The surface that the binder covered on this phage tail tube protein from Eubacteriales was mostly β-strand, bordered by loops and a short stretch of helix. It mixed exposed hydrophobic side chains with polar groups and accessible backbone. Nothing was measured in the lab: the structures were computed, and every effect was judged by a structure prediction model's interface score.

Target sequence: MAKKIAGVDVLLMVEIGGQKVAIGGQKGASLTRTAETIDVTDKTSGGWSESIMGLKSWSIECEGLVTLGDQGLEHLHTCFDNGTLIDAVIKVGGNDGYSYKGKVLLTEFPEEYAQDDAATYSATLQGVSALVRTNNTPVQE

Starting binder: SEYMRAMRAAERAETLDELYAVNERLVRRLLAGPYSREQVKEIFEAFLRDAAEIQARLARRAQ

The two are predicted to dock like this:
Amino acid sequence: MAKKIAGVDVLLMVEIGGQKVAIGGQKGASLTRTAETIDVTDKTSGGWSESIMGLKSWSIECEGLVTLGDQGLEHLHTCFDNGTLIDAVIKVGGNDGYSYKGKVLLTEFPEEYAQDDAATYSATLQGVSALVRTNNTPVQE
Amino acid sequence: SEYMRAMRAAERAETLDELYAVNERLVRRLLAGPYSREQVKEIFEAFLRDAAEIQARLARRAQ
């Protein structure tokens, strides 16, 4: 029936010039999707609590090891320095899986240099566009 | 201001695609301005909250 996906089968990528490029050294990525309700309670509502469907938002957190010469990491650096949006893709599974695609703003991009360990990075990516989910392989008839 | 321009554009949007275009435009304009990344994020999140009823209405139209 359903298939569980290991974390190693989830890949964060960026699109550069129309090509999907994996972010090097990644050890994990998480996608958060939030739906907030908006409280419209006031005196016109008769004192009852009221809520309406609120804004849906999404963000990506990624962490990994600094990887010199990696095209994907270099793209993150360039976009962070220039203040440009990133075309992000999260691939979940293989041909029988799905992908999420959207534009993000890279808001935090710290690196950590431990004397007795490999250098690490983390990236916080705020969703700006719609987040579109598609199958990795079109469903056959 | 860029915020007010974005709100007026959001109020005129007739589809979710148009509203998402407002999102992208606002963020790009803020990035070109004197704001830090954290300020851009905070301003954008405030915009999303202020435009939430518009988004919900347009989402219902989209089915």

The binder used its second and third helices. Helix 2, from Y20 to L31, lay across the target's V128–A130 loop and its K103, L85 and L105. Helix 3, from R37 to Q55, ran from the target's F80 and T107 past Q126 to I38, L55 and K56. This design was the first reference, and each variant was built from, and compared with, the reference of the moment.

E53M, in helix 3, left predicted affinity essentially unchanged. The glutamate had only grazed the target's I38, whereas methionine packed against it. A hydrophobic partner suits isoleucine, but this extra contact apparently added little, and the edit was not kept.

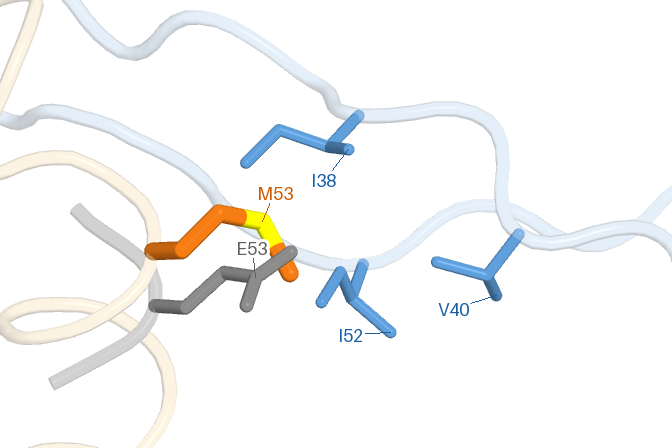
E53M beside the target's I38, V40 and I52, with the old side chain gray, the new one orange and target residues blue. These views use one predicted model apiece and draw its polar contacts as dashes; the text goes by what most predictions agree on, which may be fewer bonds.

R37Y was predicted to weaken binding. Near the start of helix 3, arginine had hydrogen-bonded to the backbone of the target's F80 and rested against F80 and T107. With tyrosine, the model could not place the binder reliably. A rigid ring probably could not reproduce the way a long, flexible arginine both packs and reaches a backbone carbonyl.

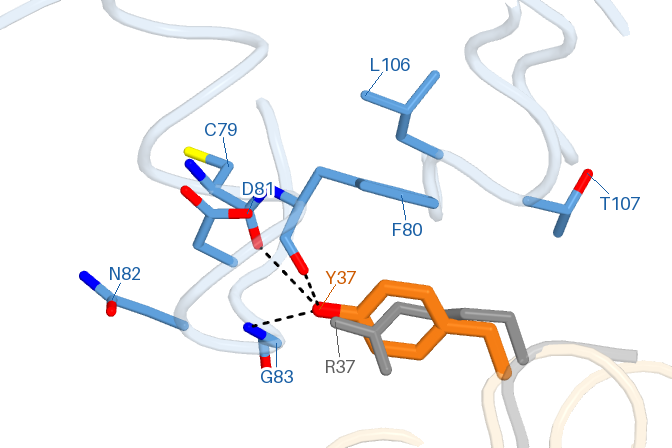
R37Y with the target's C79–G83 segment, L106 and T107.

With Y20V, in helix 2, the modelled interaction got weaker. Tyrosine had lain against the target's S129 and A130, and the valine variant had no dependable docking position. Valine is likely too short to cover that loop, and it is also a modest helix former.

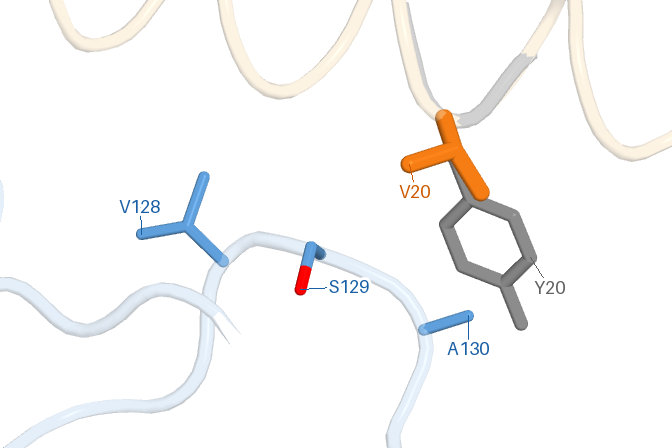
Y20V, overlaid on the reference pose, beside the target's V128, S129 and A130.

L31Q was inferior by the score. Leucine, toward the end of helix 2, had packed on the target's G83 and L105, and the binder's placement became uncertain without it. A polar amide was presumably a poor match for this nonpolar patch.

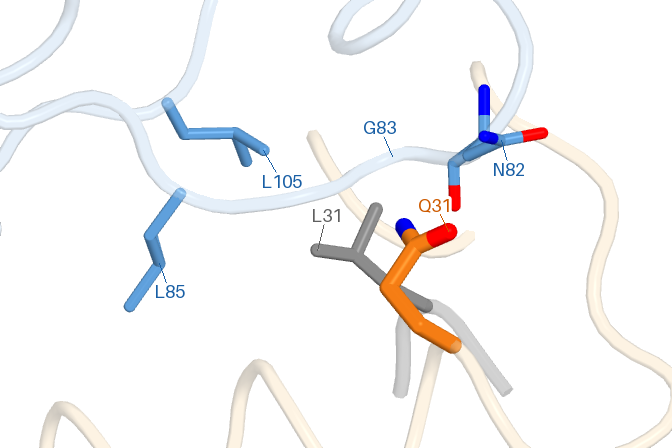
L31Q with the target's N82, G83, L85 and L105.

E24Q sharply decreased predicted affinity. The helix 2 glutamate had sat against the target's K103 and V128, and glutamine gave no convincing complex. Since the two side chains have nearly the same shape, the negative charge beside the lysine may have been what mattered, although the modelled contact was packing rather than a salt bridge.

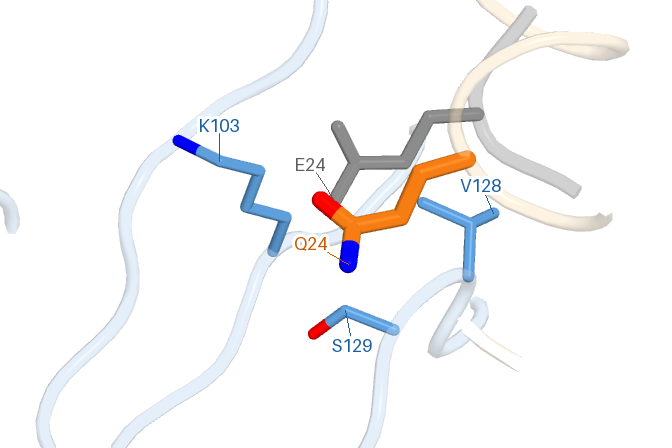
E24Q near the target's K103, V128 and S129.

N23V/R28W/E38T/Q55Y made the modelled interaction much weaker, with no trustworthy pose. In the reference, the binder's N23 and Q55 had hydrogen-bonded to the target backbone at V128 and K56, respectively. Its R28 had packed on the target's L85 near the like-charged K103, and its E38 had lain near the like-charged E108. The edits removed two charge conflicts but also replaced two hydrogen-bonding amides, and their separate effects could not be untangled.

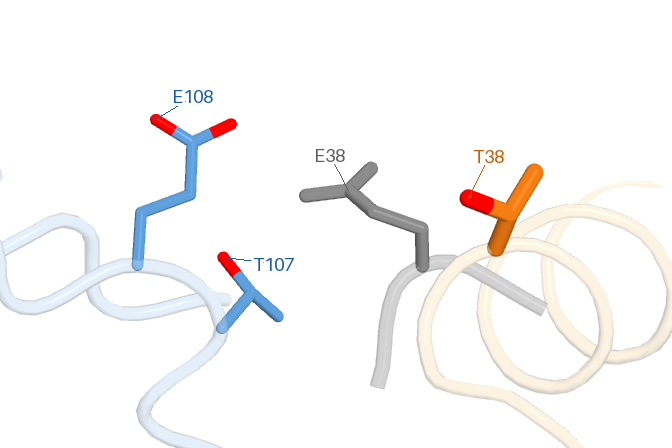
E38T, overlaid on the reference pose, beside the target's T107 and E108.

L31G/K41R/A52L/Q55L was far inferior by the score, and its docking was unresolved. Glycine removed the side chain that had covered the target's G83 and L105, and leucine at binder position 55 could not supply the amide's hydrogen bond to the target's K56. The binder's K41 had touched the target's T107, while its small A52 had fitted against I38 and L55, where leucine might be crowded. Any of these changes could have contributed.

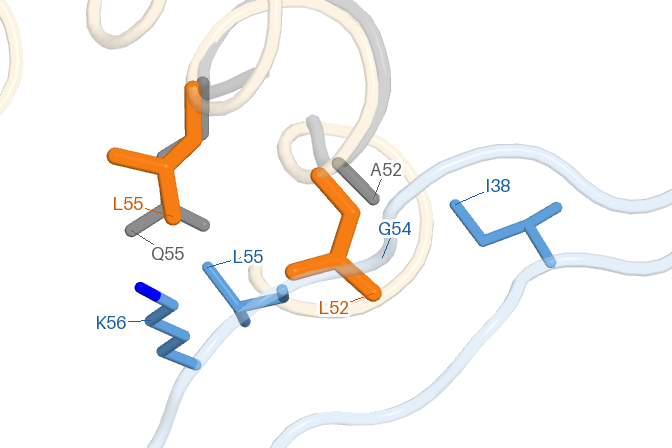
Q55L and A52L, overlaid on the reference pose, with the target's I38, G54, L55 and K56.

K41N decreased predicted affinity. Lysine had reached from helix 3 to pack on the target's T107, and with asparagine the pose was in doubt. The shorter side chain lacks lysine's long aliphatic stem and is less comfortable in a helix, either of which might explain the loss.

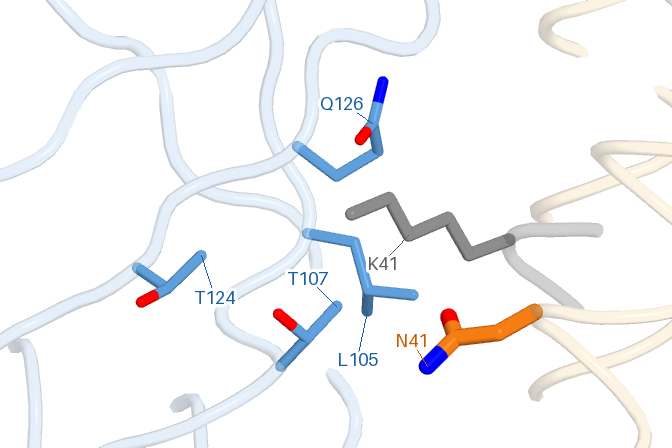
K41N facing the target's L105, T107, T124 and Q126.

E38R was predicted to strengthen binding and became the reference. The glutamate in helix 3 had been close to the target's E108, while arginine made no persistent contact, so relief of charge repulsion was the likeliest explanation. The binder's neighbouring R37 gained packing on the target's L105. Farther along, its Q55 lost both the packing on the target's L55 and the hydrogen bond to K56.

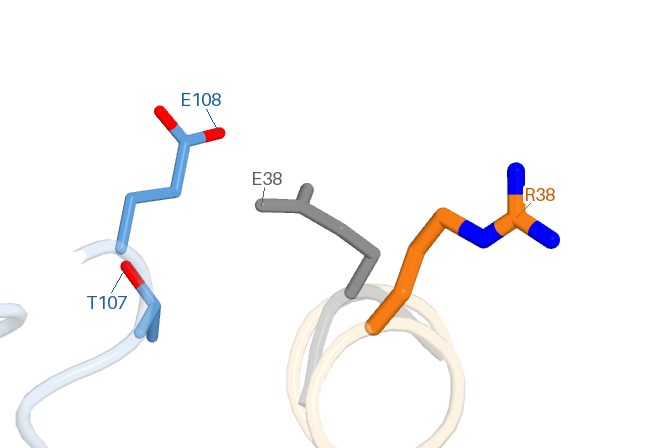
E38R beside the target's T107 and E108.

Q55R increased predicted affinity and was carried forward with E38R. Glutamine had by now only brushed the target's G54, L55 and K56, and arginine likewise only skimmed L55 and K56. These contacts did not explain the gain, though a positive charge in the neighbourhood of the target's E36 could have helped.

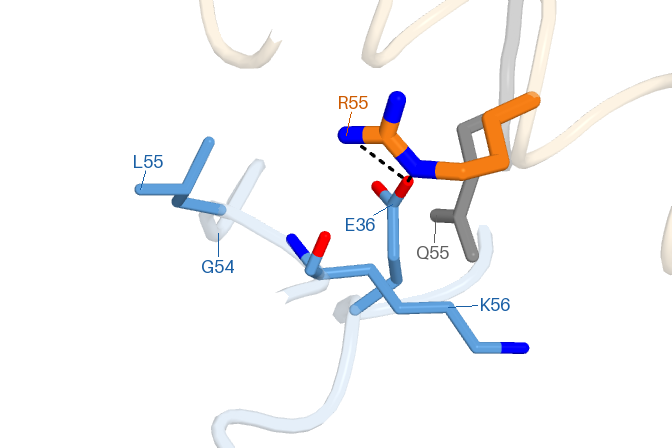
Q55R with the target's E36, G54, L55 and K56.

Y20W/L26F/V40I/Q63H was superior by the score, and all four edits entered the reference. Tryptophan retained tyrosine's contacts with the target's S129 and A130 and added L55, K56, W58 and V128, its larger ring spanning loop and strand. Binder position 26 stayed off the interface, I40 packed on the target's L105 as valine had, and the terminal H63 found a new contact with the target's I52.

Elsewhere, the binder's E24 gained a backbone-to-backbone hydrogen bond with the target's V128, and its A56 packed on I38. Hydrogen bonds from the binder's N23 and R37 to the target backbone at V128 and L106, respectively, were lost. Tryptophan made the most conspicuous change, but this variant alone could not apportion the credit.

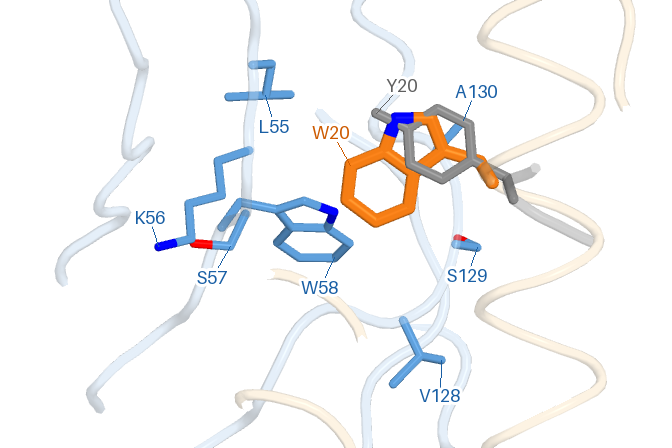
Y20W with the target's L55–W58 and V128–A130 segments.

The modelled interaction got weaker with L31I. Isoleucine touched the same target residues as leucine, G83, L85 and L105, but the binder's K41 lost its packing on T107. Branching next to the backbone may have shifted the fit slightly. Taken with the glutamine result, this suggested that the site was sensitive to shape as well as hydrophobicity.

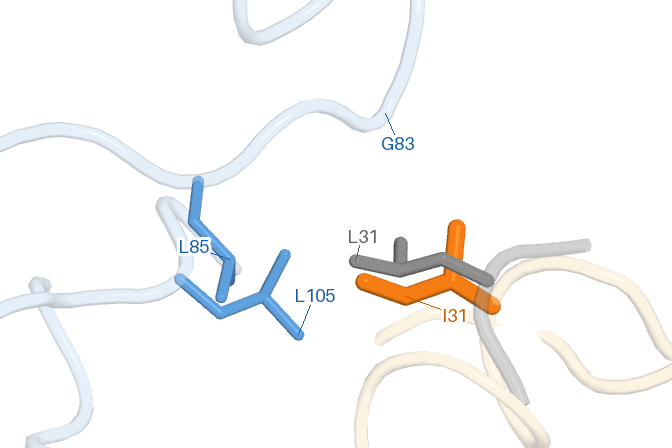
L31I against the target's G83, L85 and L105.

R55Q, a reversion, was predicted to weaken binding greatly. In the current reference, arginine formed a salt bridge with the target's E36 and packed on K56. Glutamine packed on the target's L55 and K56 and recovered its hydrogen bond to the K56 backbone, but the salt bridge was gone, as was the contact between the binder's W20 and K56. The charge pair was apparently worth more than the amide's contacts.

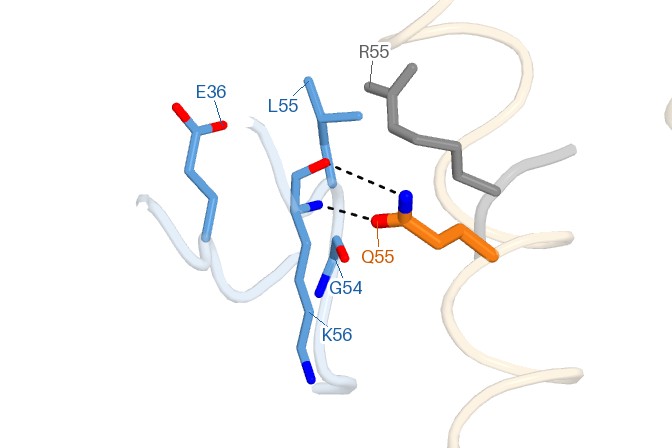
R55Q with the target's E36, G54, L55 and K56.

Predicted affinity decreased steeply with E24I, and the model no longer settled on a pose. Glutamate had packed on the target's K103 and V128 while its backbone hydrogen-bonded to V128. Isoleucine can in principle make the same backbone bond, but it is branched and uncharged. That both neutral replacements fared so poorly pointed to a preference for the carboxylate near K103.

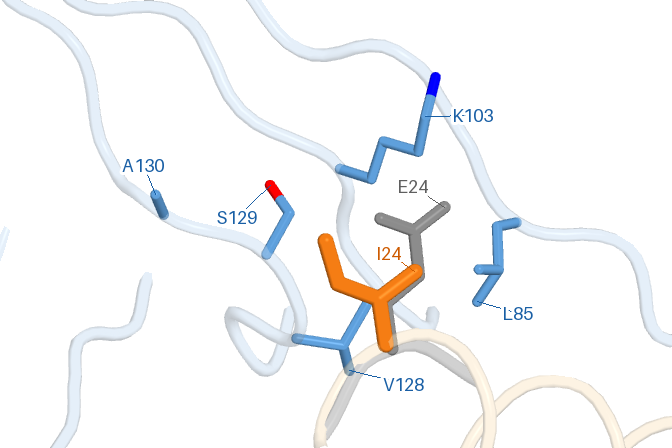
E24I, overlaid on the reference pose, with the target's L85, K103 and V128–A130.

W20Y, another reversion, was much inferior by the score. Of tryptophan's broad footprint, tyrosine kept only the target's A130, and the backbone hydrogen bond between the binder's E24 and the target's V128 also disappeared. This isolated position 20 from the edits that had accompanied it, and suggested that the indole both covered more surface and helped seat helix 2.

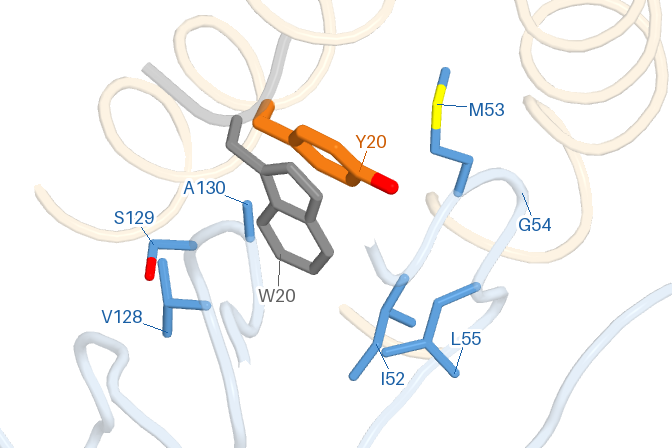
W20Y with the target's I52–L55 and V128–A130 segments.

N23K/R37Q/E45S/A59N was predicted to weaken binding severely and left the binder without a credible placement. Its N23, E45 and A59 had made only glancing contacts, with the target's V128, Q126 and the I38/I52 pair, respectively. Its R37 had hydrogen-bonded to the target's F80 backbone and packed on F80 and T107. Losing that arginine was a plausible cause, given R37Y, but the other edits could not be excluded.

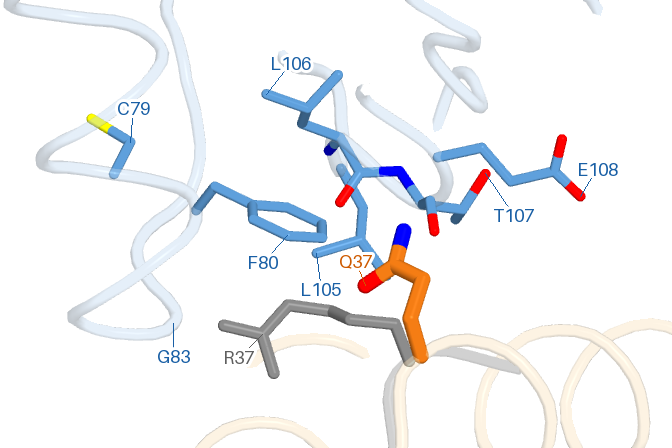
R37Q, overlaid on the reference pose, with the target's C79, F80, G83 and L105–E108.

The best design overall was therefore the reference carrying Y20W/L26F/E38R/V40I/Q55R/Q63H. It was far superior to the starting binder by the score, and its interface was modelled with confidence.

Final binder: SEYMRAMRAAERAETLDELWAVNERFVRRLLAGPYSRRQIKEIFEAFLRDAAEIRARLARRAH

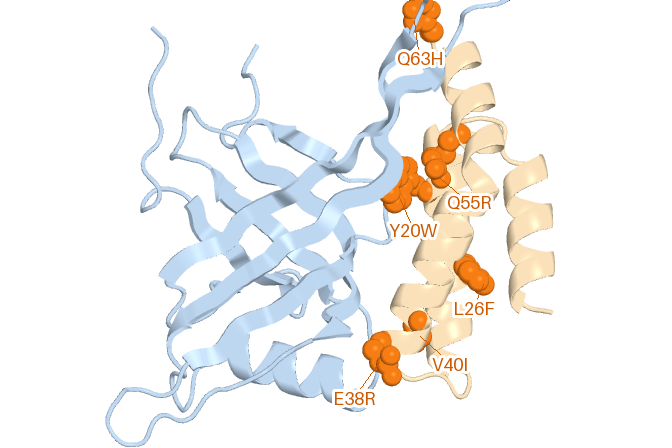
The whole final complex, with the target pale blue, the binder pale orange and the side chains that differ from the start as orange spheres.

For this target, the predictions favored a binder with tryptophan at position 20, bridging the target's L55, K56 and W58 and its V128–A130 loop, and leucine at 31 over G83, L85 and L105. The binder's V27, I40 and F44 completed the hydrophobic contact with the target's V128 and L105, although their individual contributions were not tested. Around these, the predictions favored charged side chains: glutamate at 24 by the target's K103, arginine at 37 reaching the F80 backbone, lysine at 41 on T107, and arginine at 55 paired with E36. At binder position 38, near the target's E108, they preferred arginine to an acid. They argued against smaller residues at 20, polar or β-branched ones at 31, neutral ones at 24 or 55, tyrosine at 37 and asparagine at 41, and they gave no reward for extra hydrophobic packing at 53.